# Variants of an antibody Fv against a Cyanophyceae acetyltransferase

The target was an acetyltransferase from Cyanophyceae: MYKIIKEVFKSRLERWFKSYIETYIEQYIKQYMFEGEFDEQIKNVILNHHLVYGDPQRLRLSKSCIVNNALFNLSSGNIYIGEDVFFGHNVSLITGTHDYNKLGKERMYDFPTEGNDILIEEGVWIASNVTVIGPCKIGKHSVVAAGAVVKDDVPSYHVVAGIPAKTIKEISTR

Starting Fv, with heavy (H:) and light (L:) chains each numbered sequentially: VH: QVQLVQSGAEVKKPGASVKVSCKAFGYTLSRGPVHWVRQAPGQGLEWVGWINYRFGITNYAQKFQGRVTMTRDTSISTAYMELSRLRSDDTAVYYCARKDDKDSRRIIWGQGTMVTVSS VL: DIQMTQSPSSVSASVGDRVTIACRASESVDHFLNWYQQRPGKAPQLLIYAAEFLLSGVPSRFSGSGSGTDFTLTINSLQPEDFATYYCQQYARQRPTFGGGTKLEIK

Co-folded model of the target and the binder:
């Protein structure tokens, strides 16, 4: 009889303590993390903020362009992105290179710091997972299909695809 | 071999403008910027700016912003630097320079253009 | 912009001496540092690139060292032709900058 009453008290106390802890943890999580707003900020950073390697002054983005989470490697050149340019996700624009004819420390430490510029003219659409290797101009209103590797200039009003990228269509100017 | 040949010496009065040309001979003008560097008599080297020869885009030192204009004419392989509202402290030798497209260790300098600003 | 500070601004030395010139950057420039020699009335000539590599034809008495912010040009056993002005220049950023120069004079 005495032991049964003690066990009932203990069981009720444990349930109250668990409920109390769960309530305060839930309140703390809500208070510390803005529901939906914090998730949206993290999502926006991960998916929609571009990355810069090298001198950020070498990157010139037009106000109307959408580059999402692109990587801009500015080691060996400048990158210029025109008005109304639109990227998918995981696009890489790479100016950086090394001289494979140099060996050892010289290969690692002495590489071009200029000359491999990339120009993306107005209205270009670059699909997801594209790599552009400088020096390169992508002409206005052209489209680069998903997964392509562009290492040569693309004429205006062209659709290019593949590795290395080649023209697959010309865009009607109607 | 690439050579950079600049226009001749100029004497200007304060408030005038000067335009220095830099003509390339040879193959090399498809890559990289043309830099402009000046040196006042008895002084050190001072970077003025560059022009991306291929695209015509420019970058100027803050000191010269609003007074310098760099242009190029790809049809004649020539870069230009124009400096306006000249002052006596703009007296200097003005150089154009660029890296060789074939050997990045080689820097090609123009012969220099003396610009004298005197009343 | 990255400021480049050279010291000393001038040095007097004799033929056969060893001279050391310092260059300090206001921010890291990694290995992207040139050393130039300039004679009066001439354009600068490159001696050393990437902080430590001698341009072809530069005498072995010239050496460069350093990385990041602190760099040194050393001339061992000075020769008469070495009396000139020396400049460091960073090329890590799109706006290259020069040190103030070091004038090397014969004593």
């Amino acid at each position: 009889m005495y032991k049964i009453i003690k066990e009932v008290f203990k069981s009720r106390l444990e349930r109250w303590f668990k409920s109390y802890i769960e309530t305060y943890i839930e309140q703390y999580i809500k208070q510390y993390m803005f529901e939906g707003e914090f998730d949206e900020q993290i999502k926006n950073v991960i998916l929609n903020h571009h990355l810069v390697y090298g001198d950020p002054q070498r990157l010139r983005l037009s106000k109307s362009c959408i580059v999402n989470n692109a990587l801009f490697n500015l080691s060996s050149g400048n990158i210029y992105i025109g008005e109304d340019v639109f990227f998918g996700h995981n696009v890489s624009l790479i100016t950086g290179t090394h001289d494979y004819n140099k060996l050892g420390k010289e290969r690692m430490y002495d590489f071009p710091t200029e000359g491999n510029d990339i120009l993306i003219e107005e209205g270009v659409w670059i699909a997801s997972n594209v790599t552009v290797i400088g020096p390169c101009k992508i002409g206005k209103h052209s489209v680069v299909a998903a997964g392509a590797v562009v290492k040569d200039d693309v004429p205006s009003y062209h659709v290019v695809a593949g590795i290395p990228a080649k023209t697959i269509k010309e865009i009607s100017t109607r | 071999q690439v050579q950079l040949v600049q226009s001749g010496a100029e004497v200007k009065k304060p408030g005038a403008s000067v335009k220095v040309s830099c003509k390339a001979f040879g193959y090399t003008l498809s890559r990289g910027p043309v830099h402009w560097v000046r040196q006042a008599p008895g002084q050190g080297l001072e970077w003025v700016g560059w022009i991306n020869y291929r695209f015509g885009i420019t970058n100027y030192a803050q000191k010269f912003q609003g007074r310098v204009t760099m242009t190029r004419d790809t049809s004649i392989s020539t870069a230009y630097m124009e400096l306006s509202r000249l002052r006596s402290d703009d007296t200097a030798v003005y150089y154009c320079a660029r890296k060789d497209d074939k050997d990045s260790r080689r820097i090609i300098w123009g012969q220099g253009t003396m610009v004298t600003v005197s009343s | 912009d990255i400021q480049m500070t050279q010291s000393p601004s001038s040095v007097s030395a004799s033929v056969g001496d060893r001279v050391t010139i310092a260059c300090r950057a206001s921010e890291s420039v990694d290995h992207f540092l040139n050393w130039y020699q300039q004679r009066p009335g001439k354009a600068p000539q490159l001696l050393i690139y990437a902080a430590e590599f001698l341009l072809s034809g530069v005498p072995s008495r010239f050496s460069g060292s350093g990385s990041g912010t602190d760099f040194t040009l050393t001339i061992n056993s000075l020769q008469p032709e070495d009396f000139a002005t020396y400049y460091c220049q960073q090329y890590a950023r799109q706006r290259p900058t020069f040190g103030g120069g070091t004038k090397l004079e014969i004593k």

All structures and outcomes described here were computed predictions, and none was tested experimentally.

1. Arginine in place of L:Phe32 left predicted affinity about the same. The phenylalanine, in CDR-L1, had rested against target Phe111 and Thr113. Arginine kept only the Phe111 contact, while L:Ala50 gained one with target Tyr109, perhaps offsetting the loss. The starting Fv remained the working design.

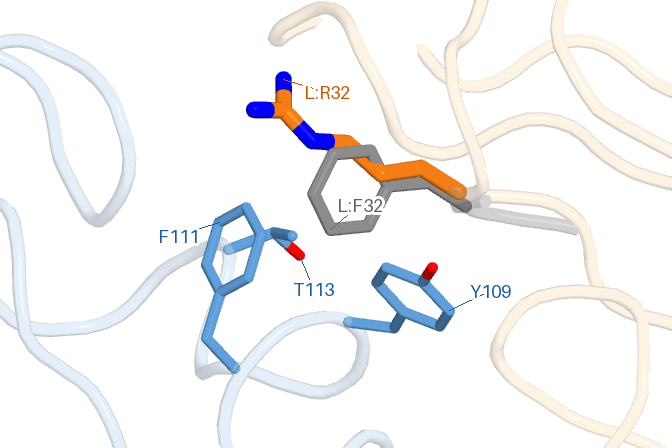
Arginine (orange) in place of L:Phe32 (gray), with target Tyr109, Phe111 and Thr113 (blue). Throughout, dashed lines are the polar contacts of just the one model drawn; some don't hold up in repeat predictions, and the text doesn't count them.

2. The candidate with alanine in place of H:Gly32 ranked about level with the working design and was set aside. Glycine, in CDR-H1, had only grazed target Gly115, and alanine made no lasting contact. Elsewhere, H:Arg31 gained a hydrogen bond to target Asn116 and H:His35 settled against target Glu114, but H:Phe55 lost touch with target Tyr80.

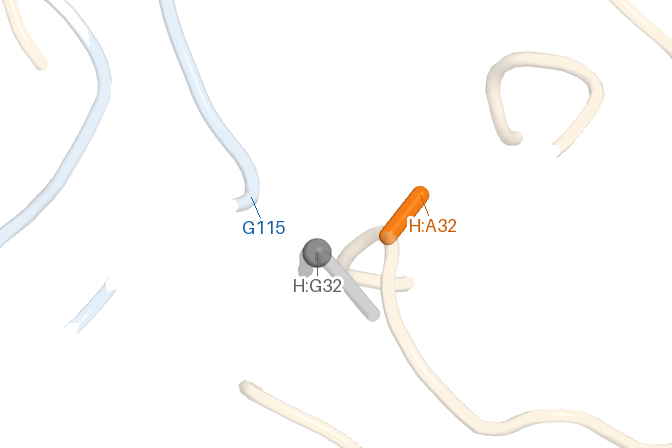
Alanine in place of H:Gly32, with target Gly115.

3. Glutamate in place of L:Gln94 made little difference to predicted binding and was not kept. This CDR-L3 glutamine had hydrogen-bonded through its backbone to target Asp55, bonded to the backbone of Gln57, and lain against Gln57 and Arg58. Glutamate retained only the Arg58 contact, and CDR-H2 lost contacts with target Tyr80 and Arg60. The contacts did not explain why these losses were tolerated.

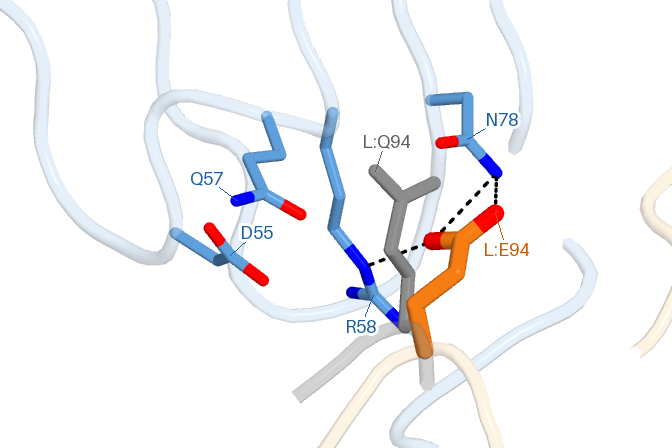
Glutamate in place of L:Gln94, with target Asp55, Gln57 and Arg58.

4. With tyrosine in place of H:Ser104, the modelled interface improved greatly. Serine, in CDR-H3, had made no consistent contact. Tyrosine hydrogen-bonded to target Asp110 and lay along Asp110, Phe111 and Pro112, probably covering loop surface that serine could not reach. Neighbouring H:Arg105 exchanged its salt bridge to target Glu106 for bridges to Asp99 and Asp110. This candidate became the working design.

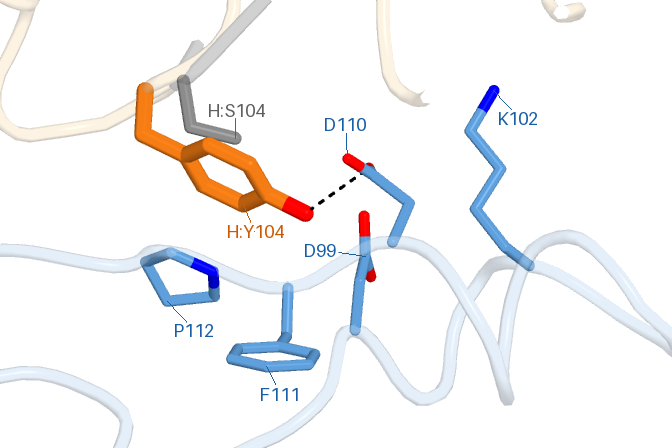
Tyrosine in place of H:Ser104, with target Asp99, Asp110, Phe111 and Pro112.

5. Lysine in place of H:Arg31 was expected neither to help nor to hurt. The CDR-H1 arginine had leaned on target Gly115 and Pro135, whereas lysine only brushed those residues and Asn116. The closer fit apparently contributed little, and the working design was unchanged.

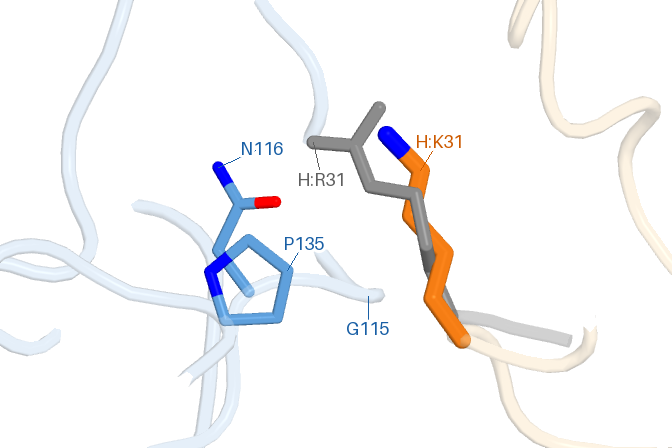
Lysine in place of H:Arg31, with target Gly115, Asn116 and Pro135.

6. Leucine in place of H:Tyr104 was predicted to diminish binding sharply. Leucine still touched target Pro112 but lost Asp110 and Phe111, and H:Arg105 gave up its salt bridge to target Asp99 while regaining Glu106. Hydrophobic bulk without a flat ring or a hydrogen-bonding group seemed insufficient, so tyrosine stayed.

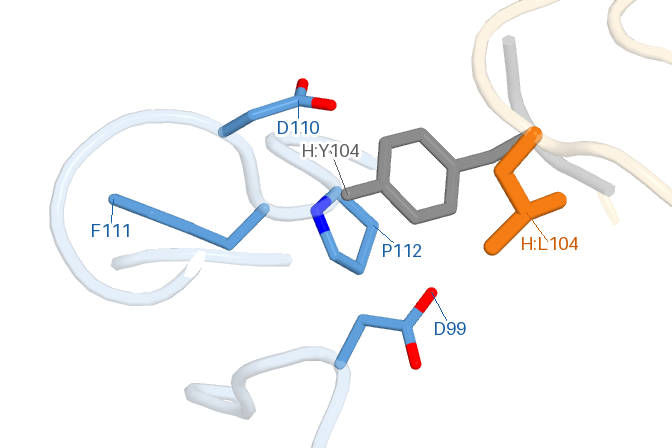
Leucine in place of H:Tyr104, with target Asp110, Phe111 and Pro112.

7. With lysine in place of H:Arg54, predicted affinity held steady. Both side chains formed a salt bridge from CDR-H2 to target Asp153, which suggested that either positive group could serve this carboxylate. The working design kept arginine.

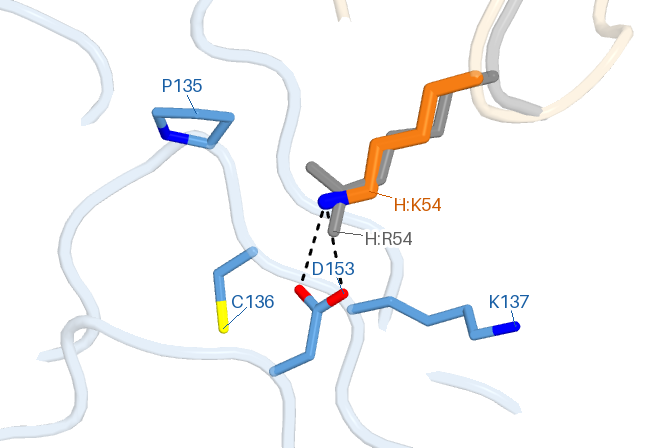
Lysine in place of H:Arg54, with target Lys137 and Asp153.

8. Histidine in place of H:Tyr104 ranked about the same and was not adopted. Although it no longer pressed against target Asp110, histidine preserved the hydrogen bond to it and the contacts with Phe111 and Pro112. Like tyrosine, and unlike serine or leucine, it combined an aromatic ring with a hydrogen-bond donor, probably the pairing that suited this loop.

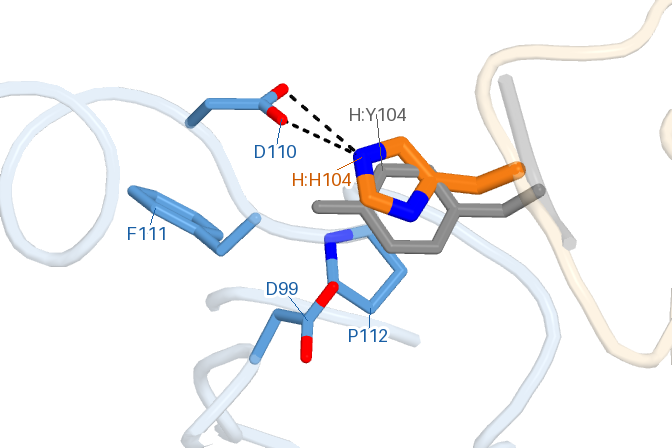
Histidine in place of H:Tyr104, with target Asp110, Phe111 and Pro112.

9. Histidine in place of L:Phe53 had no clear effect on predicted binding. The CDR-L2 phenylalanine had lain against the target's helical residues Lys105, Glu106 and Tyr109. Histidine held none of these contacts, and L:His31 also lost target Tyr109, so this patch appeared to add little. The mutation was dropped.

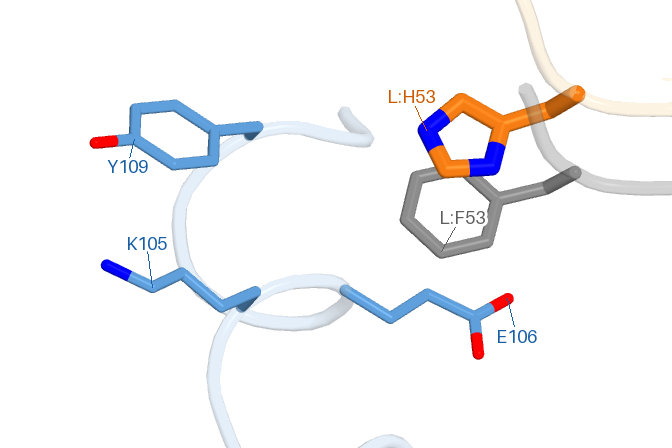
Histidine in place of L:Phe53, with target Lys105, Glu106 and Tyr109.

10. With proline in place of H:Tyr104, the modelled interface deteriorated severely. The position's contacts with target Asp110, Phe111 and Pro112 vanished, as did the salt bridge from H:Arg105 to target Asp99. CDR-H1 also lost packing against target Pro135 and Glu114. Proline offered neither an aromatic ring nor a donor, and its constrained backbone may have distorted CDR-H3. Tyrosine was retained.

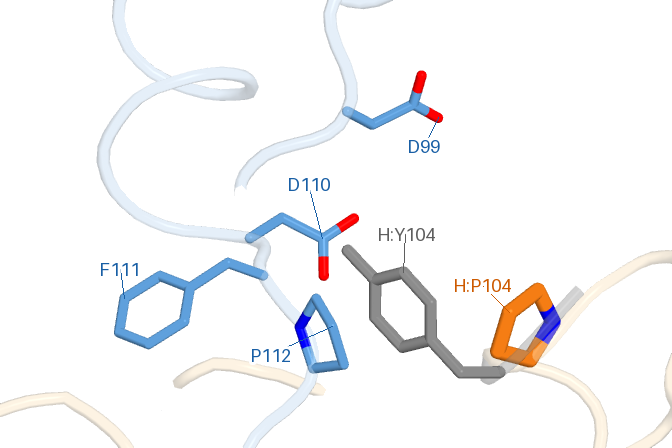
Proline in place of H:Tyr104, with target Asp110, Phe111 and Pro112.

11. Leucine in place of L:Tyr49 left the ranking essentially unchanged and was not carried forward. This framework tyrosine had hydrogen-bonded to target Glu106 and touched both Glu106 and Asp110. Leucine reached only Asp110, where H:Tyr104 and H:Arg105 also adjusted their contacts. The bond to Glu106 therefore seemed dispensable.

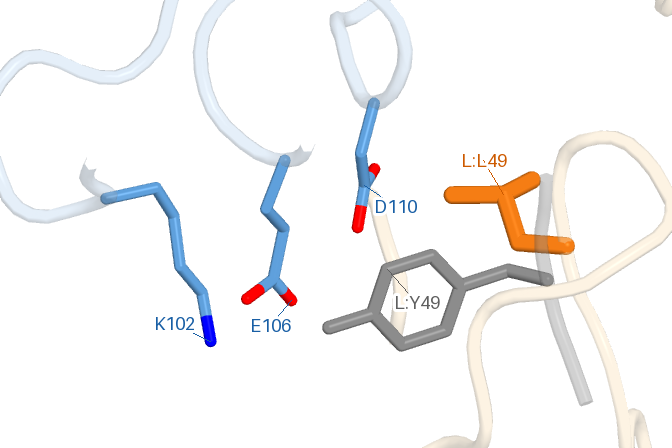
Leucine in place of L:Tyr49, with target Lys102, Glu106 and Asp110.

12. Tyrosine in place of H:Gly32 was predicted to boost binding. Where glycine had merely skimmed target Gly115, tyrosine rested on both Glu114 and Gly115, and H:Lys99 gained a salt bridge to target Glu114. Since alanine had made no difference earlier, a larger side chain was probably needed to span the gap to this loop. The mutation joined H:Tyr104 in the working design.

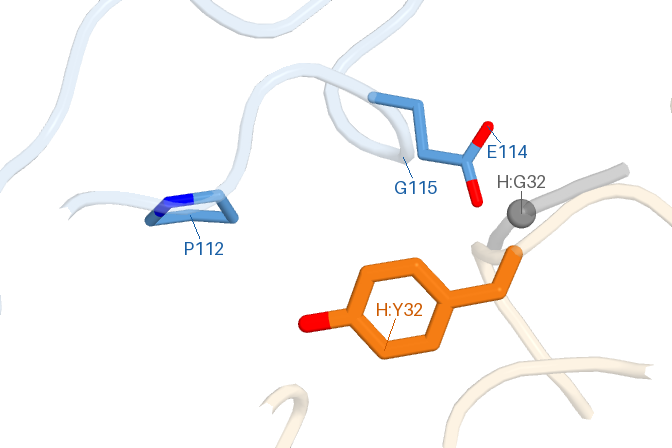
Tyrosine in place of H:Gly32, with target Pro112, Glu114 and Gly115.

13. With lysine in place of L:Phe53, predicted affinity scarcely moved. The ring's contacts with target Lys105 and Glu106 disappeared, and lysine found no stable partner, despite a charge complementary to Glu106. New hydrogen bonds from H:Tyr104 and L:Tyr49 to the target loop around Asp110 may have compensated, although histidine had already suggested that the position was tolerant. Phenylalanine stayed.

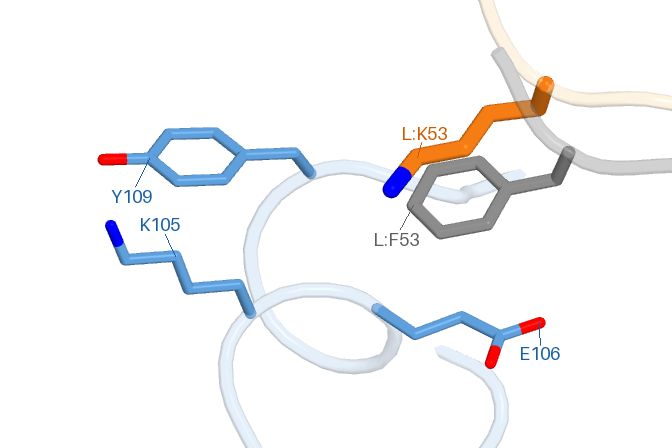
Lysine in place of L:Phe53, with target Lys105, Glu106 and Tyr109.

14. Tryptophan in place of H:Phe55 ranked on a par with the working design and was set aside. The larger CDR-H2 ring kept phenylalanine's contacts with target Asp117, Leu119 and Lys137 and extended to the strand residues Ile118 and Cys136. Phenylalanine may already have covered the useful part of this surface.

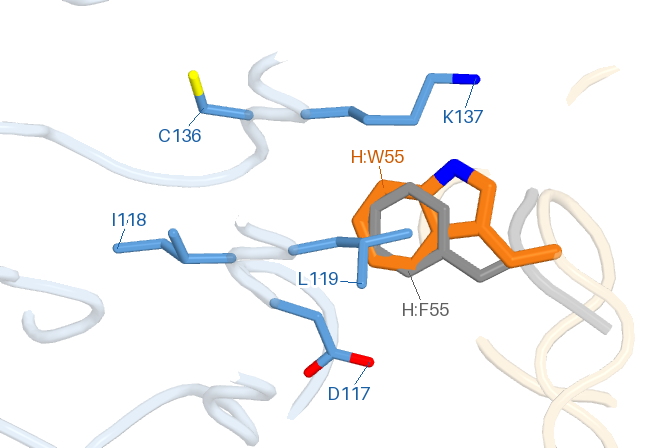
Tryptophan in place of H:Phe55, with target Asp117, Ile118, Leu119, Cys136 and Lys137.

15. With tyrosine in place of H:His35, predicted affinity decreased. Both CDR-H1 side chains touched and hydrogen-bonded to target Glu114, so their own contacts did not explain the result. H:Trp50 lost its contact with target Asn78, however, possibly because the bulkier tyrosine crowded its neighbours. The working design kept histidine.

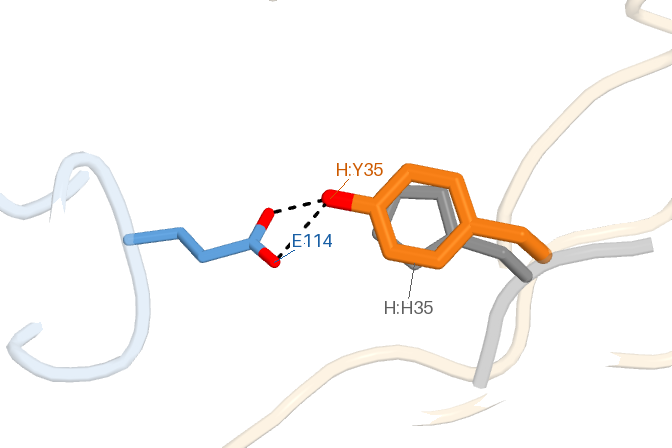
Tyrosine in place of H:His35, with target Glu114.

16. Valine in place of L:Gln94 ranked better. Valine gave up the hydrogen bond to the backbone of target Gln57, but kept its own backbone bond to Asp55 and nestled against Gln57 and Arg58. Nearby, the backbone of L:Ala92 gained a hydrogen bond to target Arg58, and L:Arg95 gained one to target Gln57. H:Phe55 also regained target Tyr80. A compact, branched side chain may have seated CDR-L3 better than the longer glutamine or glutamate. The mutation was carried forward.

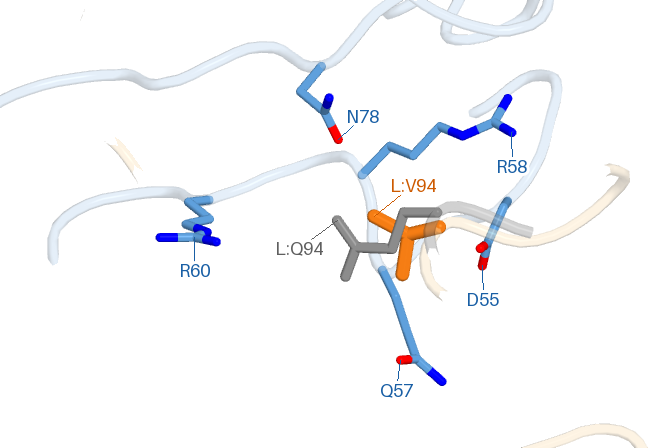
Valine in place of L:Gln94, with target Asp55, Gln57 and Arg58.

The best design overall combined tyrosine in place of H:Ser104, tyrosine in place of H:Gly32 and valine in place of L:Gln94. It ranked far better than the starting Fv, and its interface was predicted with confidence.

Its sequence was: VH: QVQLVQSGAEVKKPGASVKVSCKAFGYTLSRYPVHWVRQAPGQGLEWVGWINYRFGITNYAQKFQGRVTMTRDTSISTAYMELSRLRSDDTAVYYCARKDDKDYRRIIWGQGTMVTVSS VL: DIQMTQSPSSVSASVGDRVTIACRASESVDHFLNWYQQRPGKAPQLLIYAAEFLLSGVPSRFSGSGSGTDFTLTINSLQPEDFATYYCQQYARVRPTFGGGTKLEIK

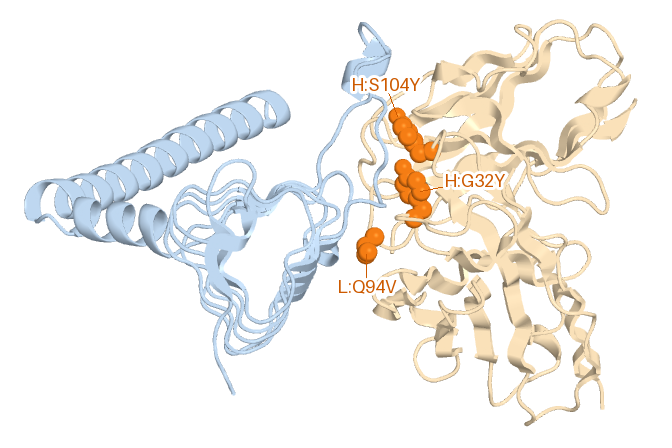
The whole final complex, with the target pale blue, the binder pale orange and the side chains that differ from the start as orange spheres.

Against this target, the predictions favored close coverage of the loop from Asp110 to Gly115. Above all, they favored an aromatic hydrogen-bond donor, tyrosine or histidine, at H:104, facing target Asp110, Phe111 and Pro112. They also preferred tyrosine to a small residue at H:32, where it joined H:His35 and H:Lys99 around target Glu114, and compact valine at L:94, beside target Gln57 and Arg58.

Either positive residue tried at H:54 served target Asp153, and either aromatic residue tried at H:55 covered the surface around target Leu119. Positions H:31, L:32, L:49 and L:53 tolerated their mutations without predicted gain. The choices to avoid, according to the predictions, were serine, leucine or proline at H:104 and tyrosine at H:35.